User: The target is a DUF732 domain-containing protein from Nocardia, possibly a single domain of it: EAPERPQPVPTEAVPPADTSGLSAKDKRFLDELAKQGITPSTPDIALSIGAYVCQGTAAGASDQDLMTFVNAMAGSDPSFDPSKMPVEKAGQIYITTARATYCQ
The starting nanobody, numbered sequentially along its chain: QVKLEESGGGLVQAGRSLRLSCAASEHISSLAPAGWFRQAPGKERESVAVIQVELDLISYADSVKGRFTISRDNAKKTLYLQMNSLKPEDTAVYYCAAPSRSNLGKVSWGQGTQVTVSS

Structure prediction before any mutation:
Amino acid sequence: EAPERPQPVPTEAVPPADTSGLSAKDKRFLDELAKQGITPSTPDIALSIGAYVCQGTAAGASDQDLMTFVNAMAGSDPSFDPSKMPVEKAGQIYITTARATYCQ
Amino acid sequence: QVKLEESGGGLVQAGRSLRLSCAASEHISSLAPAGWFRQAPGKERESVAVIQVELDLISYADSVKGRFTISRDNAKKTLYLQMNSLKPEDTAVYYCAAPSRSNLGKVSWGQGTQVTVSS
């Protein structure tokens, strides 16, 4: 049975067609993030952010409450470039995308 | 709501170390992130370090990597920030933040502890 968390996927040199260790839900979330301009340095960091969003959403957290830690995690990703996208925009994309895909 | 109380701040010379503590009134969930943030005069609050134990996630601001270490002690319900090789640029009010027990996404903040690093 597949593990709860995804297997690492190299993000810089490997096409997204590598499906080993990632669930369909994981891939959908990562693909949608990529469409929105977010390419996390590893799948693990994105999936960690997604899990936090889903837990907070189930508990009734506001977007503002979620954004404090979502922004901190997204902005600390080595692949994040604040000159290309404000961290607040990246945080909102994570929240919206997780709710639409990963939390389903 | 979890109540958070920071301690360990003070005035220190550059190159020295401080250890900040954040005592929580209840258990901080291992499934949610918790962390340290700081705000220098005239600047926006910025993240310093975040830990989420269940997913083995630790993040640091680039400016503190290799110098600061976040950790937690579940038995003492305490979050720590070890700050080594302090620089004047680290001068700020340091806040801990952690989720509410009843609402894991809702963030509680401490009152802050002042860290001042003299050259």
Where do they meet?

Advisor: The site is mostly helical, running from the target's Ser48 to Pro78. The binder's Pro33, Phe37, Val50, Ala97 and Val107 gather around target Phe69, while framework Ser47 and Trp109 meet target Ala72 and Thr68. All structures and binding effects here are computed predictions, not laboratory measurements.

User: The first candidate is A34D+G105S. How does it fare?

Advisor: The predicted effect is negative. In CDR3, Ser105 settles against target Gly56, which glycine only brushes. In CDR1, Asp34 grazes target Phe69 as alanine does, and a charge near that ring may be costly.

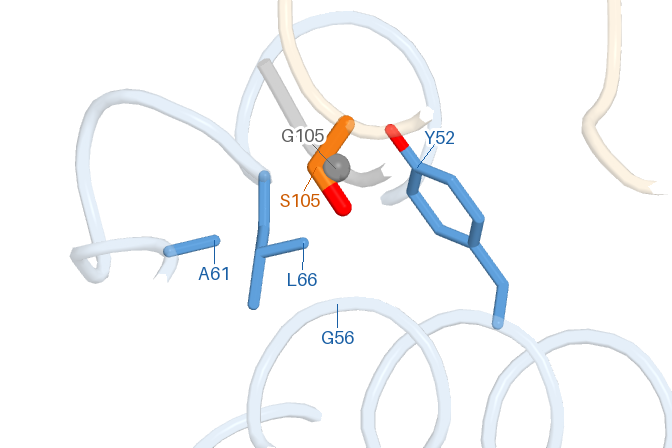
G105S near target Tyr52, Gly56, Ala61 and Leu66, with the old side chain gray, the new one orange and target residues blue. Only one of the repeated predictions is pictured each time, with dashes for its possible hydrogen bonds; the description keeps to bonds found in a majority of the models.

User: What about G35W+S59N?

Advisor: Predicted binding is much weaker, and the complex cannot be placed reliably. In the parent sequence, CDR1's Gly35 skims target Phe69 and CDR2's Ser59 skims target Ser76. Tryptophan may simply not fit.

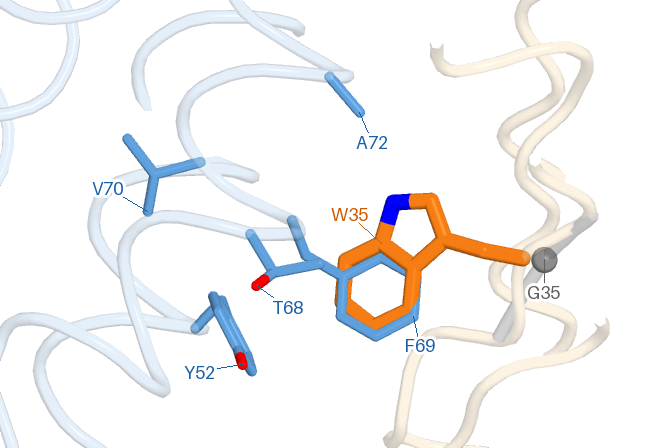
G35W laid onto the earlier pose, near target Tyr52, Thr68 and Phe69.

User: And P33L+G105R?

Advisor: Predicted binding is essentially unchanged. In CDR1, Leu33 keeps proline's contacts with target Tyr52 and Phe69 and adds Met73, while Arg105 lies against target Gly60, Ala61 and Asp65. The extra contacts bring no net gain, so the parent sequence stays.

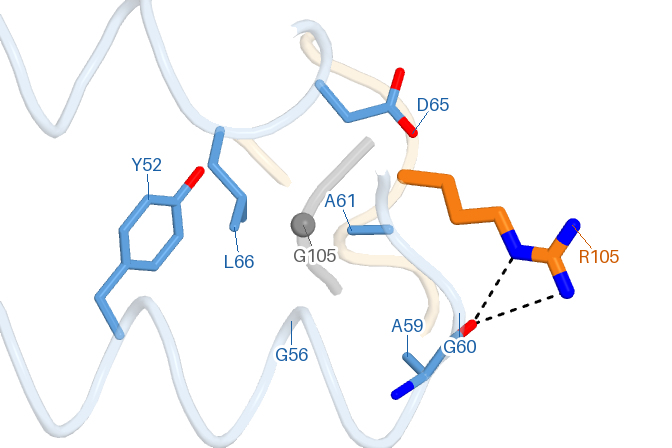
G105R beside target Gly60, Ala61 and Asp65.

User: What does G105Q+V107Q do?

Advisor: It is expected to hurt. Gln105 meets target Ala61, and Gln107, also in CDR3, retains valine's contact with target Phe69 while hydrogen bonding to the Asp65 backbone. That bond may not repay burying a polar group.

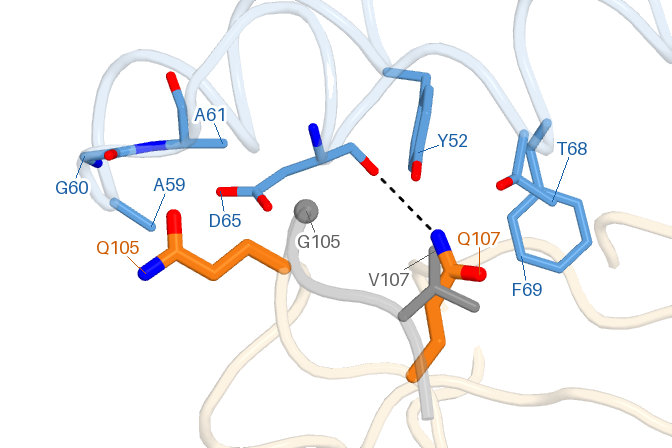
G105Q+V107Q near target Ala61, Asp65 and Phe69.

User: How about A34P+L104R?

Advisor: This is a poorer predicted binder, with no dependable pose. Ala34 and CDR3's Leu104 touch the target only lightly in the parent sequence, the latter at Tyr52, Gln55 and Ala59, so contacts offer little explanation.

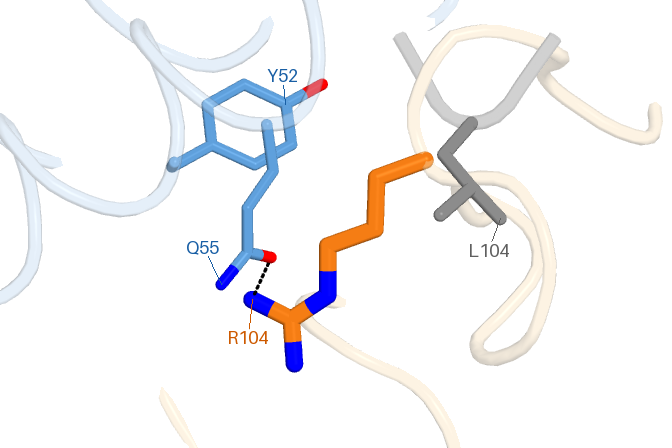
L104R near target Tyr52 and Gln55.

User: And P33I+R101F?

Advisor: The predicted effect is positive, and this becomes the parent sequence. Ile33 extends proline's hydrophobic contact from target Tyr52 and Phe69 to Met73. In CDR3, Phe101 brushes target Gln55 and Ala59, where arginine has no lasting contact. Elsewhere, binder Gln52 reaches target Ser48, and binder Lys106 forms a salt bridge with target Asp65. Neither change can be credited alone.

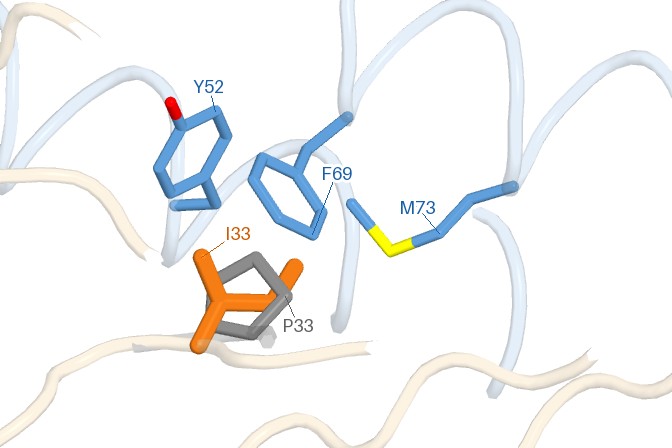
P33I beside target Tyr52, Phe69 and Met73.

User: What happens with I33N+V107A?

Advisor: It is expected to be a far weaker binder. Asn33 keeps target Phe69 but loses Tyr52 and Met73, and Ala107 falls away from Phe69. Both changes strip hydrophobic surface from that ring's surroundings, which probably explains the drop.

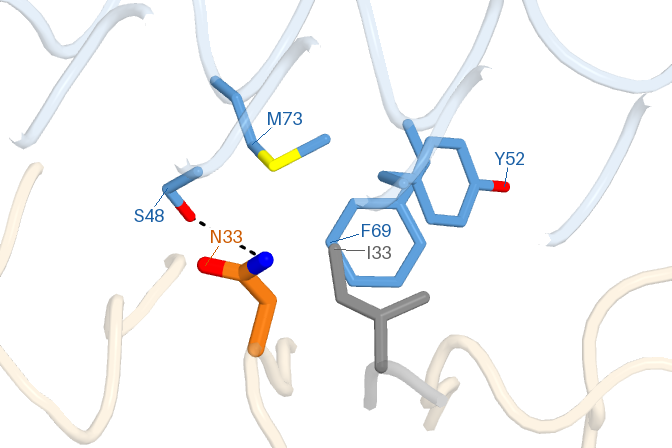
I33N near target Tyr52, Phe69 and Met73.

User: And V50M+V107Y?

Advisor: Predicted binding is far weaker, and the pose is uncertain. Both valines, in CDR2 and CDR3, rest against target Phe69 in the parent sequence, so larger replacements may crowd it.

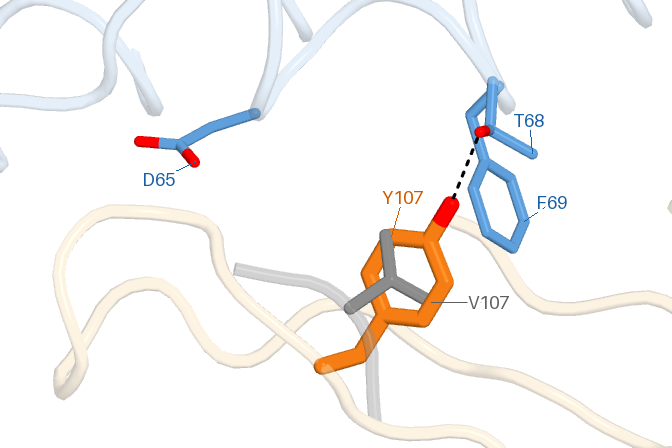
V107Y near target Asp65, Thr68 and Phe69.

User: How does A32E+P99A compare?

Advisor: It is expected to help, and both changes enter the parent sequence. In CDR1, Glu32 gives up alanine's faint touch on target Gln55. In CDR3, Ala99 keeps target Phe69 but releases Tyr52, and binder Phe101 now lies against Tyr52, Gln55, Gly56 and Ala59. Removing the proline may let that ring settle, though neither change is tested alone. Binder Gln52 also gains target Met73 and Val107 gains Thr68, while binder Ala97 eases off Phe69.

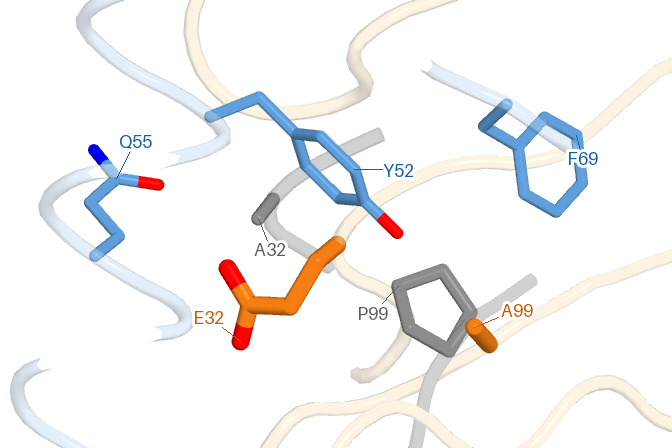
P99A+A32E near target Tyr52, Gln55 and Phe69.

User: What about Q52I+V107T?

Advisor: The predicted effect is strongly negative. In CDR2, Ile52 still touches target Ser48 and Met73, but cannot make glutamine's hydrogen bonds to the Ser48 side chain and backbone. The more polar Thr107 only skims target Thr68 and Phe69, where valine sits snugly. Either loss could matter.

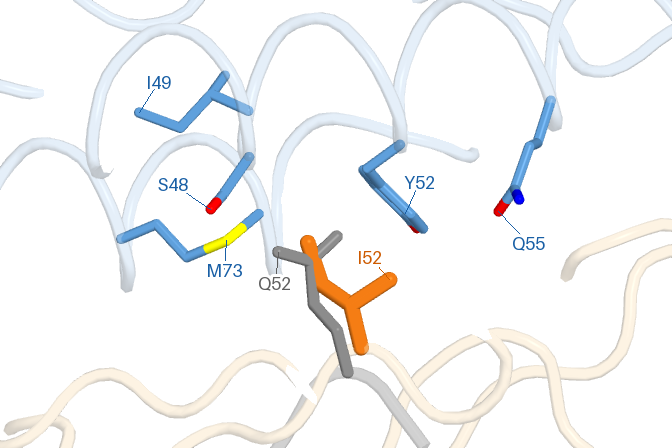
Q52I beside target Ser48 and Met73.

User: And A99Y+L104W?

Advisor: This is a much poorer predicted binder. Tyr99 trades alanine's close fit against target Phe69 for several glancing contacts. Trp104 brushes only target Ala59, whereas leucine also brushes Ala61 and Asp65. The bulk may keep CDR3 from seating.

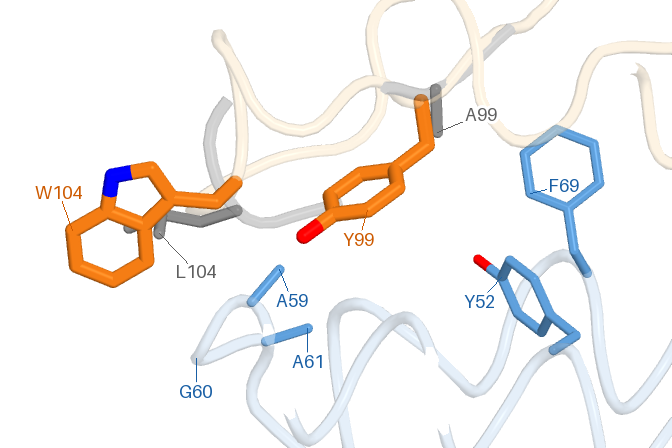
A99Y+L104W near target Tyr52, Ala59 and Phe69.

User: What does F101Q+K106G do?

Advisor: It is expected to hurt badly. Gln101 loses the ring's whole patch from target Tyr52 to Ala59, and Gly106, also in CDR3, cannot form the salt bridge to target Asp65. Binder Ala99 and Val107 lose contacts too, and a new backbone hydrogen bond from binder Tyr60 to target Ser76 apparently cannot compensate.

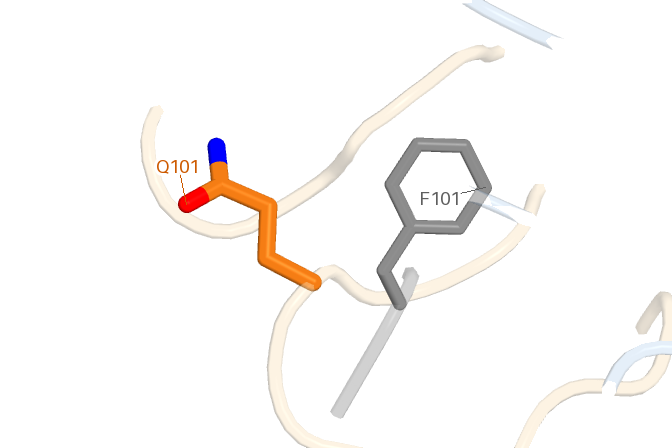
F101Q with the old binder laid onto the new pose, and no target residue close enough to draw.

User: How about I33P+A34M?

Advisor: Predicted binding is weaker. Restoring Pro33 forfeits target Met73, and Met34 gets no more from target Phe69 than alanine does. Binder Gln52 loosens at target Ser48, though Leu55, Ala97 and Ala99 gain contacts. This fits isoleucine being useful at 33, without isolating it.

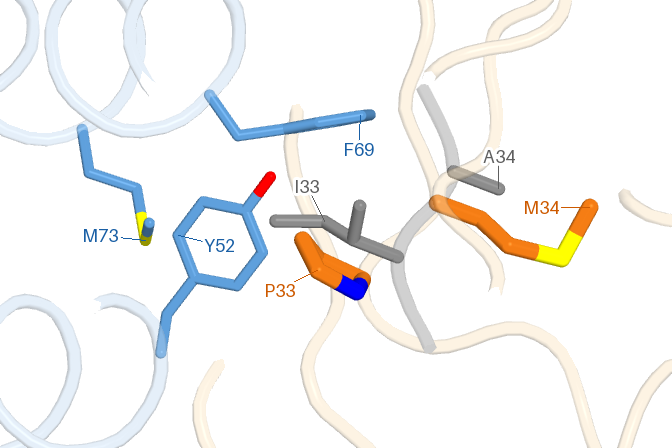
I33P+A34M near target Tyr52, Phe69 and Met73.

User: And G35A+L104F?

Advisor: The predicted effect is neutral, so the parent sequence stands. Ala35 closes in on target Phe69, as does binder Ala97, but binder Phe37 and Val50 lose that ring, suggesting an even trade. Phe104, like leucine, just skims the target around Ala59 and Ala61.

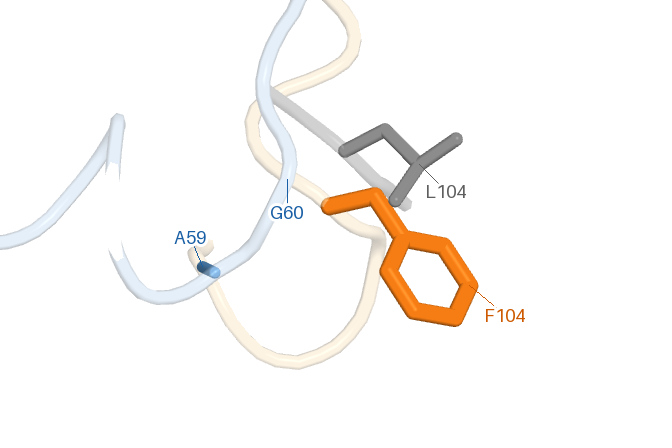
L104F beside target Ala59 and Gly60.

User: What about A97D+F101W?

Advisor: It is expected to be a much weaker binder. In CDR3, Asp97 presses a charge against target Phe69, which alanine only grazes, a probably costly pairing. Trp101 holds just target Gln55 from phenylalanine's patch, and binder Val107 loses target Thr68 and Phe69.

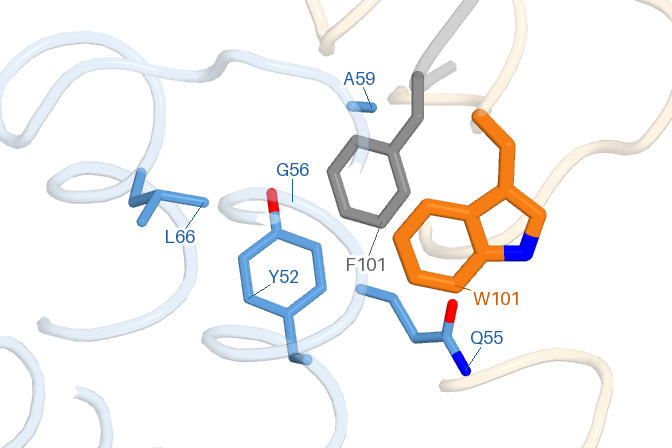
F101W near target Tyr52, Gln55, Gly56 and Ala59.

User: And V50I+A99F?

Advisor: The predicted effect is large and negative. Ile50 keeps target Phe69 but loses Met73. Phe99 adds target Tyr52 while binder Phe101 loses it, so the two rings may compete for space. Binder Gln52 also loosens at target Ser48.

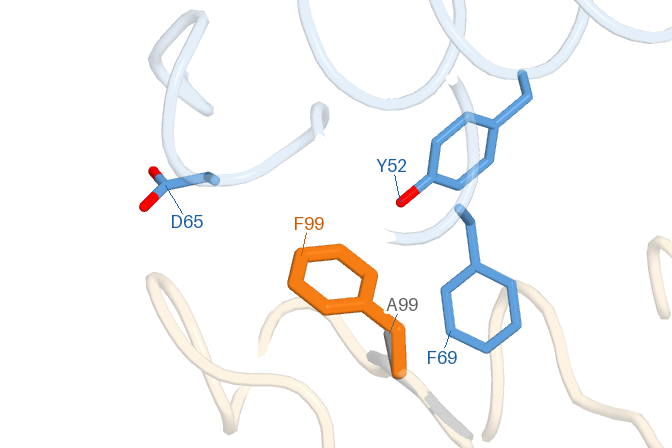
A99F near target Tyr52, Asp65 and Phe69, with the old binder laid onto the new pose.

User: How does A34I+F101P fare?

Advisor: It is a poorer predicted binder. Ile34, like alanine, hardly reaches target Phe69, and Pro101 retains only a light touch on target Ala59. Binder Glu32 moves against target Tyr52 and Gln55, and Leu55 against Ser48, but these seem not to replace the aromatic ring.

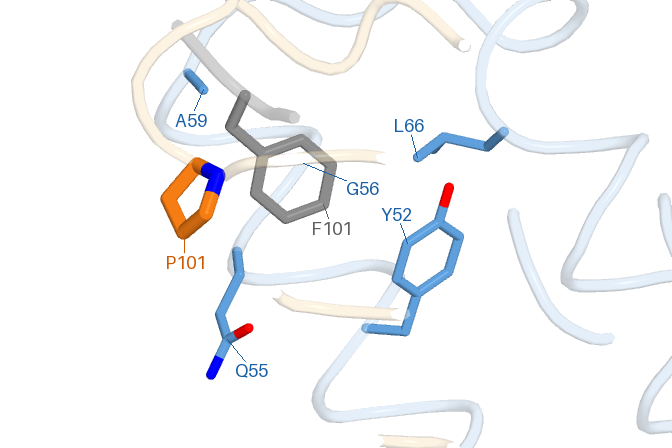
F101P near target Tyr52, Gln55, Gly56 and Ala59.

User: And Q52I+A97L?

Advisor: Predicted binding is much weaker, with no trustworthy pose. Isoleucine cannot supply binder Gln52's hydrogen bonds to target Ser48, and Leu97 may crowd target Phe69, though both explanations are inferences.

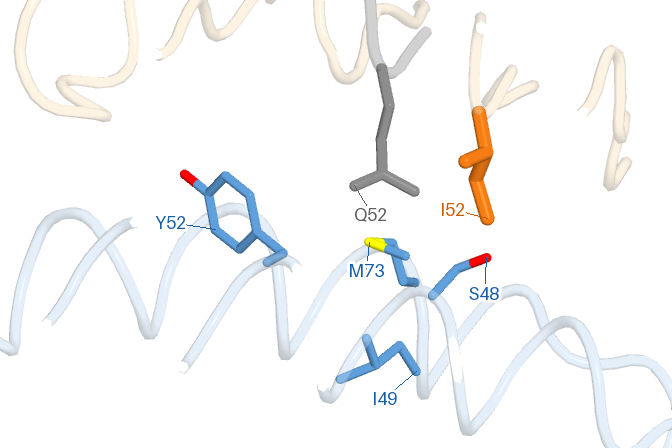
Q52I near target Ser48, Tyr52 and Met73.

User: Which design comes out best?

Advisor: The one carrying A32E+P33I+P99A+R101F, a far better predicted binder than the start, with a confidently modelled interface: QVKLEESGGGLVQAGRSLRLSCAASEHISSLEIAGWFRQAPGKERESVAVIQVELDLISYADSVKGRFTISRDNAKKTLYLQMNSLKPEDTAVYYCAAASFSNLGKVSWGQGTQVTVSS

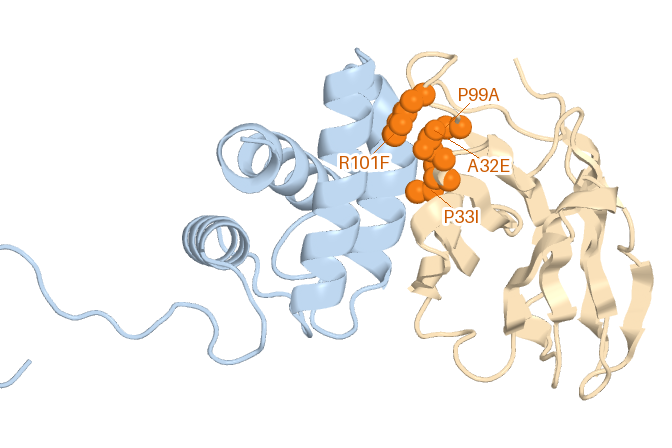
The final complex, with the target pale blue, the binder pale orange and side chains that differ from the start as orange spheres.

User: What does this target want from a binder?

Advisor: The predictions favor a close hydrophobic fit around target Phe69, supplied by binder Ile33, Phe37, Val50, Ala99 and Val107, with Ser47 and Trp109 covering target Ala72 and Thr68. Position 33 suits an aliphatic side chain that reaches target Met73, 50 and 107 suit valine, and 99 suits something small. Phenylalanine at 101 covers target Tyr52, Gln55, Gly56 and Ala59. Polar anchors complete the interface: binder Gln52 hydrogen bonds to target Ser48, and binder Lys106 pairs with target Asp65.

Since every candidate pairs its changes, single-position lessons are tentative. Still, the predictions argue against bulk at binder positions 35, 50, 97, 99 and 107, against charged or polar groups next to target Phe69, and against giving up Phe101 or either polar anchor.